Q: What is the target?

A: It is a Bacteroidota protein annotated as an antibiotic biosynthesis monooxygenase, possibly a single domain of it. The site spans several helices, a loop and neighboring strands. All structures and outcomes here come from computation, not measurement.

Q: The binder is an antibody Fv, with heavy (HC) and light (LC) chains each numbered sequentially.

Target: MPSDHPFAVLYAFHVKPGLQDDFILSWTELTQLIYESEGSCGSRLHRSDDHLYIAYAAWPSRQLWVEASDGEQVKDDATEEALMAAREKMRECCSHIETLHTLETVTDLLE

Starting Fv: VH: EVKLHQSGAELVNPGASVKISCKAPGYTKTGRRMEWVKQRPGHGLEWIGEINAKYFIINYNEKFKDKATFTADTSSNTAYMQLSSLTSDDSAVYYCAKIREGYWGQGTTVTVSS VL: DIELTQSPSSMYASLGERVTITCKASQDISNELNWFQQKPGKSPKTLIYHSDNLADGVPSRFSGSGSGQDYSLIISSLEFEDMGIYYCLQLYSLPLTFGGGTKLELK

The predicted pose of the binder on its target:
């Protein structure tokens, strides 16, 4: 049965040559802000090859993820500015970012 | 009231490219998700893909990933779709939409000459 | 891809008649389904979102229902301006997909 994280999203990040360390740093900053201010349940970043990174991002629900990703959430100006700045840093490291899958958790055997 | 305004009709030669614009005058949150949809007479509707300019995420329908390219200009509140290597199968009306908000553009007719 | 099958593909109806249009999904889509109307030469107009929520400015004679795989659009009393083509659209998973449409014509 699903855990406390019934919904997840897989993202693919296509990272520009030479910017892998900057990408990991900026992804980490952004992901912490998303956790703190948009209600995610955390994320795990994986490297598939030199220029391809995959993230598993956990969310409490599809609806909360949609509200966050579509910009429907109300945030104060400072928070919104911090998120925008962090996204810009990460975007500059990537040639392309895509959503691979949206997922419903069926069974969770992770610790 | 949010109204999506698309660029005008295009008559183009086979093999050419076309770029369609989509803007919501007076709407300041254009960094949200924008969908692109193709409609051919007698063939229904097909989702081409979406761009989320706020998150810098672009998702293409696999069928269109080699045909369409999405961009956005947040300073002008405009989303763009470029269609490349046009053939007669690309003749259609193309819509931008904020589907989850229920807003649709007026459509842009692209005609690829025979 | 999630397939949406609309029924009927076309129909004739009289003014004042109750009209029901159905949309069946190839899998459970958890009410992530919209209905929209398109009149000839015009852009789509959203009628119903999230299965049963009436969009702003849409007459109350329109309603939506359903869950799981089976969804319906209902026009309680048909009016002349309701002629056109009706489509369902699922938003559950990418790619977003559309029903084949239902053409509604005056009898």
């Amino acid at each position: 049965m699903p855990s406390d994280h019934p919904f997840a999203v897989l993202y693919a990040f296509h990272v520009k040559p030479g910017l892998q360390d900057d990408f990991i740093l900026s992804w980490t900053e952004l992901t912490q802000l998303i956790y703190e201010s948009e209600g995610s349940c955390g994320s795990r970043l994986h490297r598939s090859d030199d220029h391809l990174y995959i993230a598993y991002a956990a969310w409490p629900s599809r609806q909360l993820w949609v509200e966050a990703s579509d910009g429907e959430q109300v945030k104060d100006d400072a928070t919104e500015e911090a998120l925008m700045a962090a996204r810009e840093k990460m975007r500059e490291c990537c040639s392309h970012i895509e959503t691979l899958h949206t997922l419903e958790t069926v069974t969770d055997l992770l610790e | 009231e949010v109204k999506l305004h698309q660029s005008g009709a295009e008559l183009v030669n086979p093999g050419a490219s076309v770029k369609i614009s989509c803007k919501a005058p007076g709407y300041t949150k254009t960094g949200r998700r924008m969908e692109w949809v193709k409609q051919r007479p007698g063939h229904g509707l097909e989702w081409i893909g979406e761009i989320n300019a706020k998150y810098f995420i672009i998702n293409y329908n696999e069928k269109f990933k080699d045909k369409a390219t999405f961009t956005a200009d947040t300073s002008s509140n405009t989303a763009y779709m470029q269609l490349s290597s046009l053939t007669s199968d690309d003749s259609a009306v193309y819509y931008c939409a904020k589907i989850r908000e229920g807003y649709w553009g007026q459509g842009t007719t692209v005609t690829v000459s025979s | 891809d999630i397939e949406l099958t609309q029924s009927p593909s076309s129909m004739y109806a009289s003014l004042g008649e109750r009209v029901t249009i159905t949309c069946k999904a190839s899998q459970d889509i958890s009410n992530e389904l919209n209905w929209f109307q398109q009149k000839p030469g015009k852009s789509p107009k959203t009628l119903i979102y999230h299965s049963d929520n009436l969009a702003d400015g849409v007459p109350s004679r329109f309603s939506g229902s359903g869950s799981g795989q089976d969804y319906s659009l209902i026009i309680s009393s048909l009016e002349f301006e309701d002629m056109g083509i009706y489509y369902c659209l699922q938003l559950y998973s990418l790619p977003l997909t559309f029903g084949g449409g239902t053409k509604l014509e005056l009898k």

The first mutation is HC K54→R in CDR-H2. The lysine forms a salt bridge with target E80, close to the positively charged K75 and R87. What does arginine do?

A: Predicted binding is much stronger, and this becomes the parent sequence. R54 pairs with both E38 and E80 on the target, packs against G71 and R87, and hydrogen-bonds to R87 through its backbone. Its broad guanidinium group probably spans two carboxylates better than lysine's single amine can.

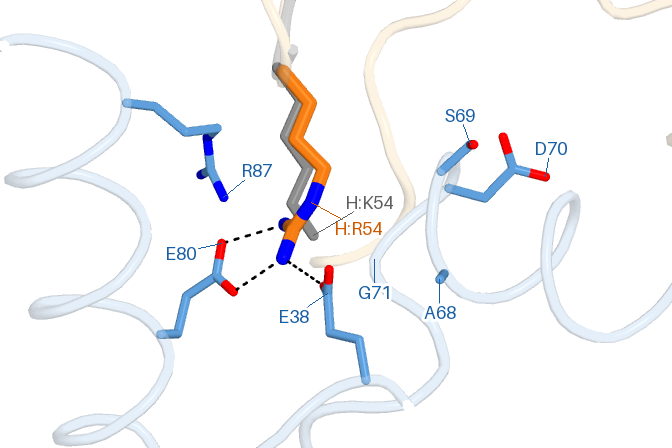
HC K54→R near target E38, E80 and R87, with the old side chain gray, the new one orange and target residues blue. The close-ups each come from a single predicted structure, whose polar contacts are dashed; only those that persist from model to model count as bonds in the text.

Q: What about HC R33→Y with LC Y92→Q? R33, in CDR-H1, has a salt bridge to target D70. Y92, in CDR-L3, lies against target R62 and E104, bonding to E104 and, by its backbone, to R62 and T102.

A: The modelled interface deteriorates sharply, leaving no reliable pose. Losing a charge pair or an aromatic surface could each be costly, and the two cannot be separated here.

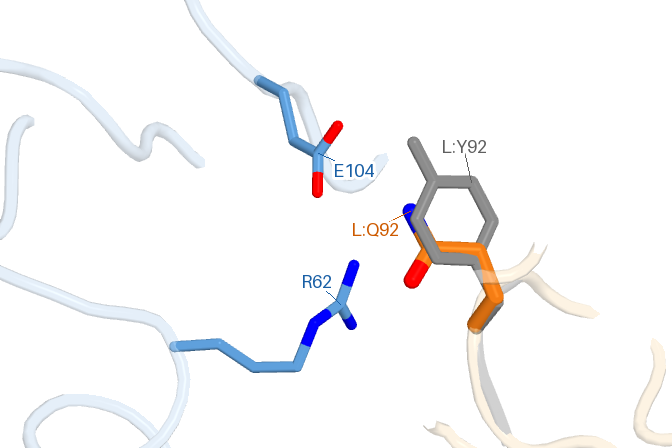
LC Y92→Q, laid onto the parent's pose, beside target R62 and E104.

Q: Suppose HC K29→D accompanies HC R54→D. K29 has no lasting target contact, while R54 bridges target E38 and E80.

A: Predicted binding is far weaker, and the Fv cannot be placed with confidence. Aspartate at 54 would face two acidic residues, making repulsion a plausible cause, though K29→D may contribute.

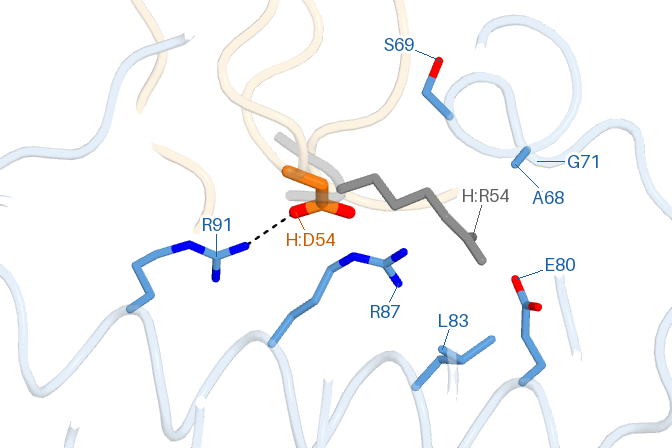
HC R54→D among target residues including E80, R87 and R91.

Q: Neither HC K29, in CDR-H1, nor LC L96, in CDR-L3, touches the target steadily. How do HC K29→S and LC L96→W fare together?

A: The modelled interface improves, and both enter the parent sequence. S29 only grazes target D70, and W96 makes no consistent contact. The LC L91 backbone gains a hydrogen bond to target R62, while LC Y92 stops packing against E104. The benefit may be indirect, through loop shape, and neither mutation can be credited alone.

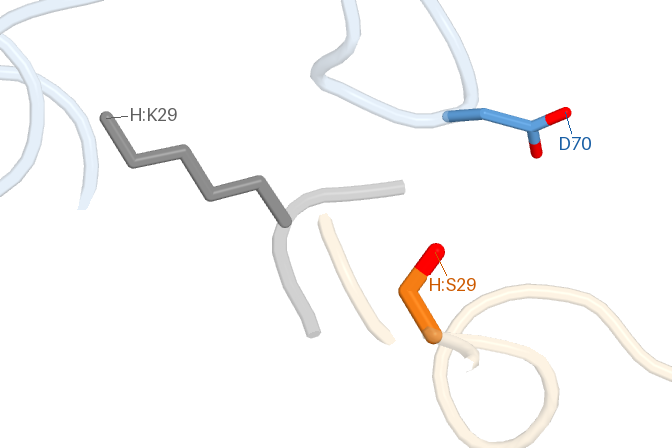
HC K29→S near target D70, with the old binder laid onto the new pose.

Q: Next are HC E101→Y and LC L94→P. E101, in CDR-H3, sits near the similarly charged D70 and E72 of the target, and L94 rests against target T99.

A: Predicted binding is much weaker. Y101 hydrogen-bonds to D70 and packs against it, while P94 merely brushes target T102. Removing a charge clash looks helpful on paper, so the lost T99 contact or proline's constraint on CDR-L3 may be responsible, but the pair leaves that open.

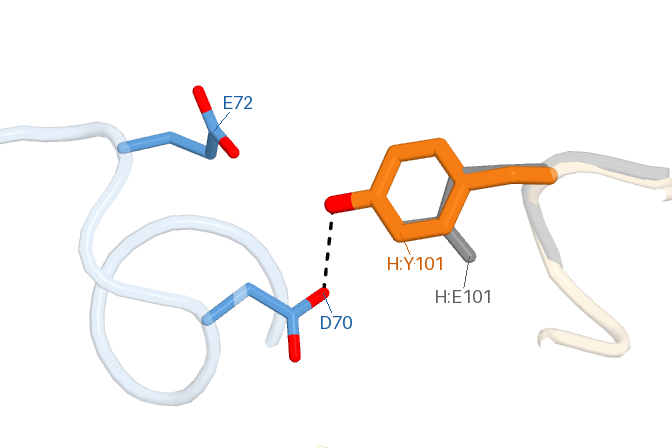
HC E101→Y beside target D70 and E72.

Q: And LC L94→T alone, at that same contact with target T99?

A: The modelled interface deteriorates. Threonine makes no steady contact, and the LC L91 bond to target R62 disappears, although LC Y92 regains its packing against E104. A shorter, more polar side chain apparently cannot cover T99.

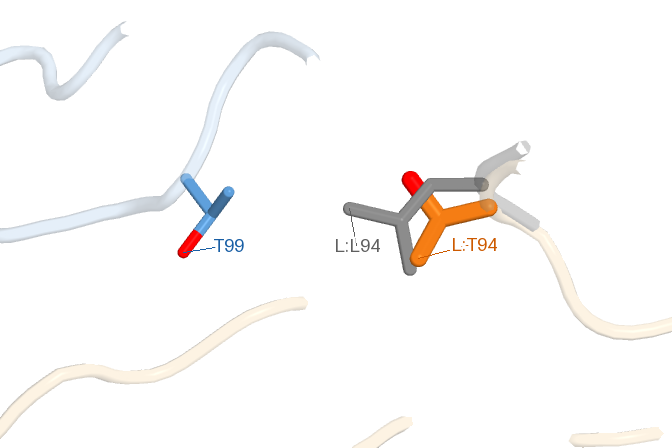
LC L94→T next to target T99.

Q: HC N59 packs against target T99 and hydrogen-bonds to both its side chain and its backbone. What follows from HC N59→L?

A: Predicted binding is far weaker, with no trustworthy pose. Leucine is close to asparagine in size, but its side chain forms no hydrogen bonds, which suggests that the amide is what matters.

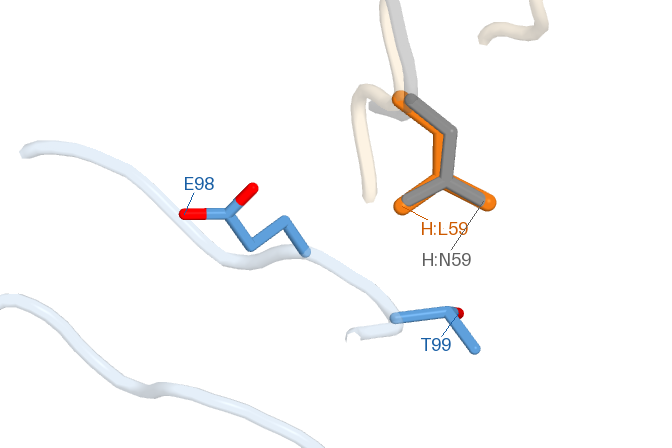
HC N59→L, laid onto the parent's pose, by target E98 and T99.

Q: Consider HC R32→H with LC S30→P. In the current parent, R32 forms a salt bridge with target E80, and S30, in CDR-L1, hydrogen-bonds to target E104.

A: The modelled interface holds about level, so the parent stays. H32 makes hydrogen bonds with target D70, including one between backbones, and P30 hardly reaches E104. HC R33 trades its D70 salt bridge for a backbone bond, and HC N59 loses one bond to T99. Gains and losses may roughly cancel.

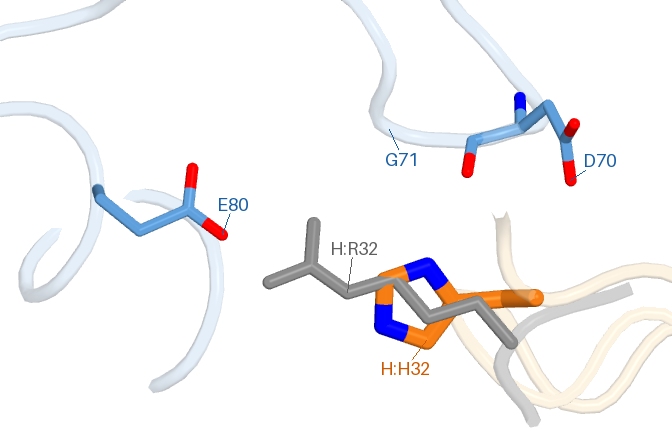
HC R32→H near target D70, G71 and E80.

Q: What if only that serine bonded to target E104 changes, with LC S30→Y?

A: Predicted binding is weaker. The tyrosine finds no stable partner, and LC Y92 also loses its hydrogen bond to E104, packing against it and R62 instead. The bulky ring probably unsettles the polar contacts around that glutamate.

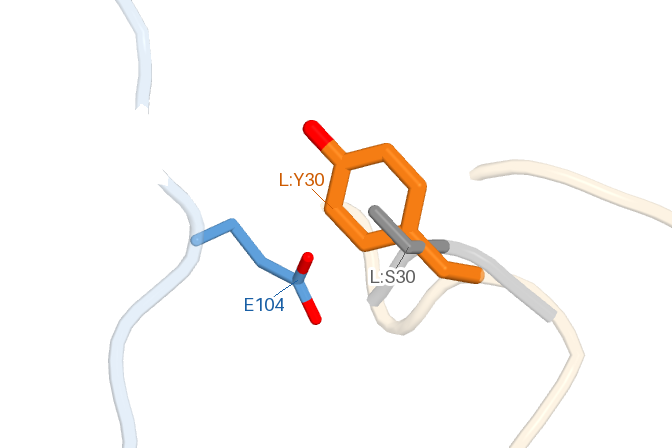
LC S30→Y beside target E104.

Q: HC Y55 now packs against target L30 and I34 and hydrogen-bonds to E38. How does HC Y55→R compare?

A: Predicted binding is essentially unchanged, and the mutation is not kept. R55 bonds to target Y11 and S69 and packs against them and R87. Those contacts may be offset by the loss of the tyrosine's own and by the positive charge placed near R87.

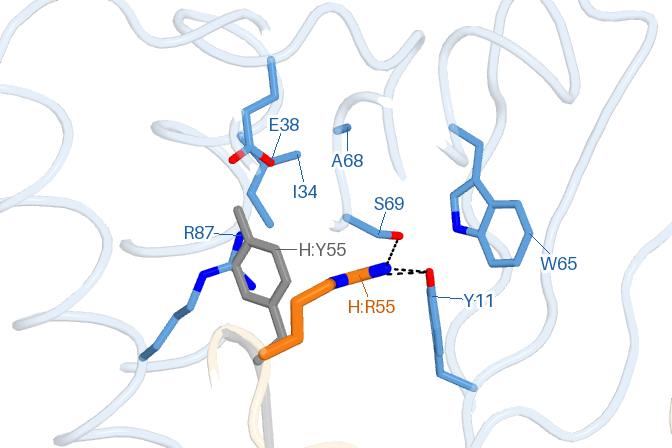
HC Y55→R among target Y11, I34, E38, S69 and R87.

Q: HC A53 bonds to target R87 through its backbone. What does HC A53→S do?

A: It leaves the modelled interface much as it was, and alanine stays. Serine keeps the same backbone bond, and its hydroxyl adds no target contact.

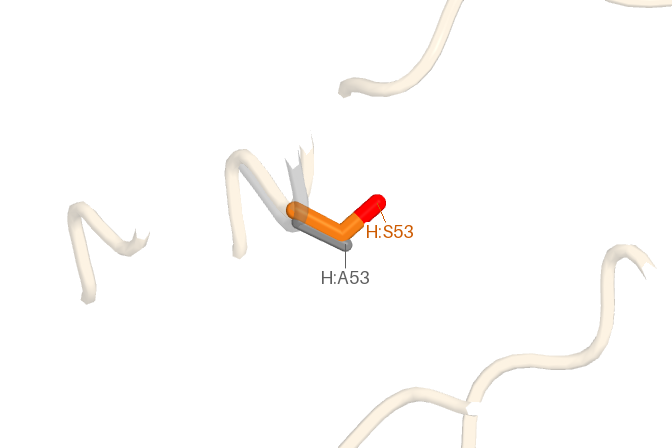
HC A53→S, with no target residue close enough to be drawn.

Q: Take HC R54→W with LC Y92→V. R54 bridges target E38 and E80, lies against G71 and M84, and has a backbone bond to R87. Y92 bonds to target R62, T102 and E104.

A: The modelled interface deteriorates badly, and no dependable pose emerges. Tryptophan cannot replace the salt bridges, and valine cannot reproduce the tyrosine's side-chain bond. Either loss could contribute.

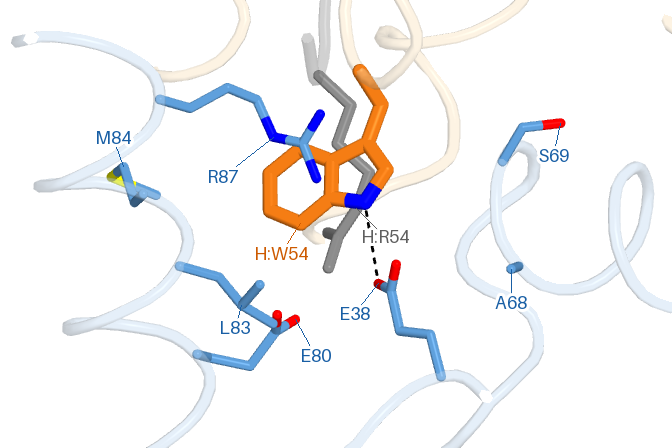
HC R54→W surrounded by target E38, E80, M84 and R87.

Q: Back at the tyrosine touching target L30, I34 and E38, what about HC Y55→E?

A: Predicted binding is stronger, and E55 joins the parent sequence. It hydrogen-bonds to target S69 and packs against it, while HC R54 gains a bond to the target A68 backbone and loses its M84 packing and R87 bond. Arginine at 55 also reached S69 without benefit, so charge may make the difference. Glutamate could ease the crowding of positive charge around HC R54 and target R87, although it forms no salt bridge with the target.

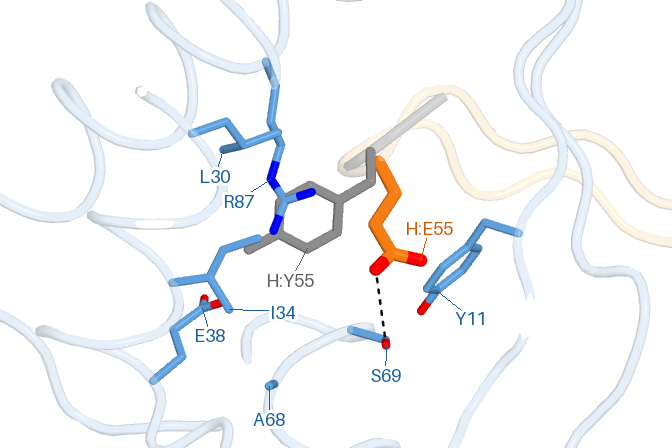
HC Y55→E among target residues including E38, A68, S69 and R87.

Q: How do LC Y92→F and LC L94→I behave together? Y92 bonds to target E104 and, through its backbone, to R62 and T102, while L94 covers T99.

A: Predicted binding barely moves, so neither is adopted. F92 keeps the backbone bonds and packs against E104, and I94 still covers T99. The tyrosine hydroxyl seems dispensable in this setting.

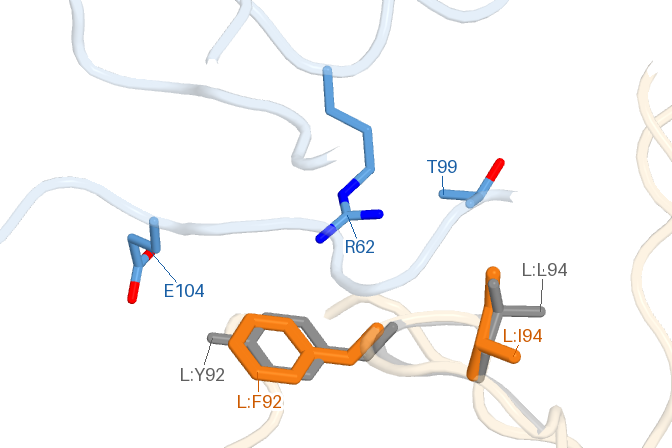
LC Y92→F and L94→I with target R62, T99 and E104.

Q: HC I58 packs against target H96, and its backbone bonds to H96 and to the backbone of I97. What happens with HC I58→Y?

A: The modelled interface is about the same, and isoleucine remains. Tyrosine preserves all those contacts, though HC F56 loses touch with target M84. Bonding through the main chain probably leaves the side chain some freedom.

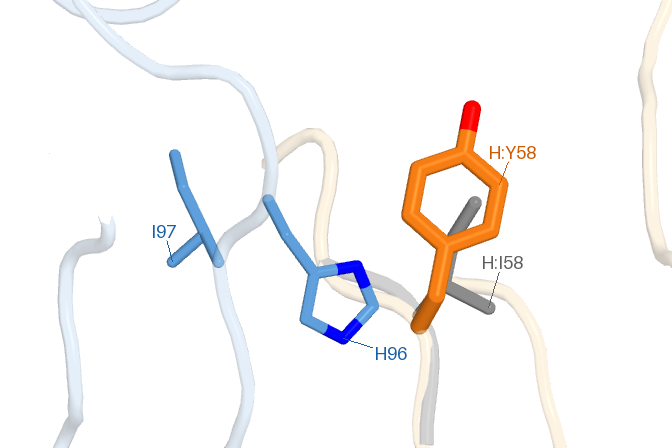
HC I58→Y alongside target H96 and I97.

Q: And HC N59→Y, replacing the asparagine that bonds twice to target T99?

A: Predicted binding is much weaker. Y59 scarcely meets T99, and HC I58 loses its backbone bonds to target H96 and I97. New bonds from HC R33 and N52 to target S69 do not compensate. As with leucine, the amide is gone, and the ring may also push CDR-H2 off the strand.

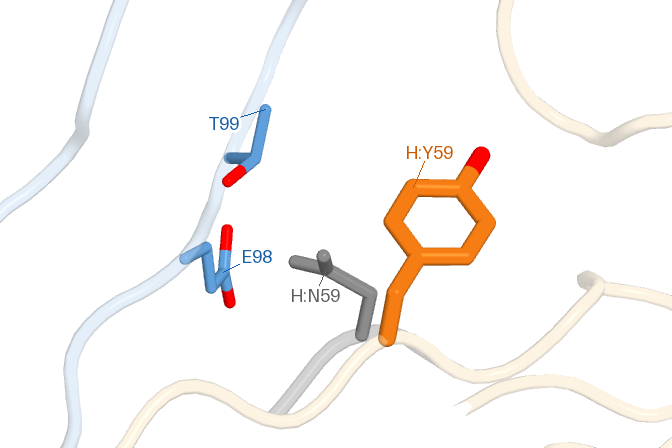
HC N59→Y near target E98 and T99.

Q: What does HC I58→P do, where the isoleucine's backbone bonds to target H96 and I97?

A: The modelled interface deteriorates severely, with no credible pose. Proline lacks a backbone NH and restricts the chain's shape, so it probably breaks the strand pairing that tyrosine preserved.

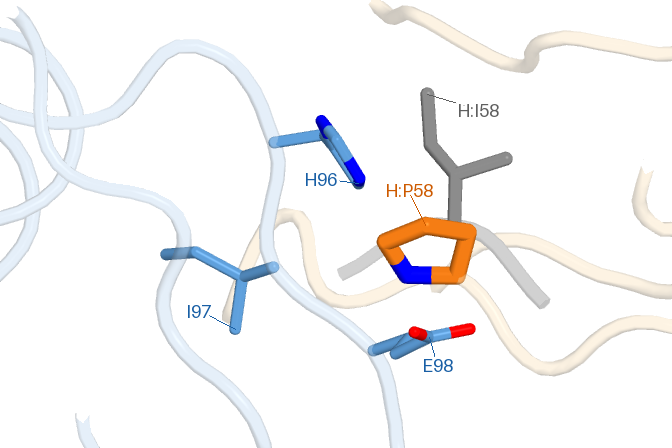
HC I58→P beside target H96, I97 and E98.

Q: Which design is best overall?

A: It is the one carrying HC K29→S, K54→R and Y55→E with LC L96→W. Its predicted binding is far stronger than that of the starting Fv, and its interface is modelled with confidence.

Final Fv: VH: EVKLHQSGAELVNPGASVKISCKAPGYTSTGRRMEWVKQRPGHGLEWIGEINAREFIINYNEKFKDKATFTADTSSNTAYMQLSSLTSDDSAVYYCAKIREGYWGQGTTVTVSS VL: DIELTQSPSSMYASLGERVTITCKASQDISNELNWFQQKPGKSPKTLIYHSDNLADGVPSRFSGSGSGQDYSLIISSLEFEDMGIYYCLQLYSLPWTFGGGTKLELK

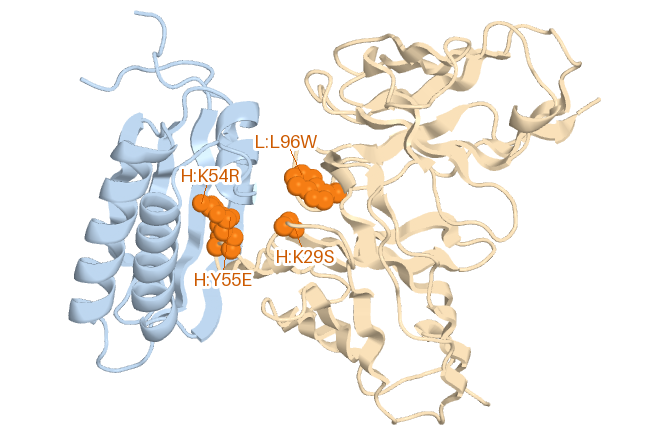
The whole final complex, with the target pale blue, the binder pale orange and side chains that differ from the start as orange spheres.

Q: What does this target want from a binder?

A: The predictions favor an interface centered on CDR-H2, with arginine at HC 54 bridging target E38 and E80, glutamate at HC 55 meeting S69, and asparagine at HC 59 bonding to T99. HC 58 accepts isoleucine or tyrosine, provided its backbone can pair with target I97. HC F56 packs against target M84, R87 and R91, HC I57 against Y11, I97 and E98, and HC R33 pairs with D70, though none of these is varied alone.

On the light chain, the predictions favor a sizable aliphatic residue at 94 over target T99, and are compatible with either aromatic at 92 and a small residue at 30 beside E104. They argue against proline at HC 58, leucine or tyrosine at HC 59, threonine at LC 94 and tyrosine at LC 30. Giving up the positive charge at HC 54 also looks costly, though that evidence comes only from paired mutations.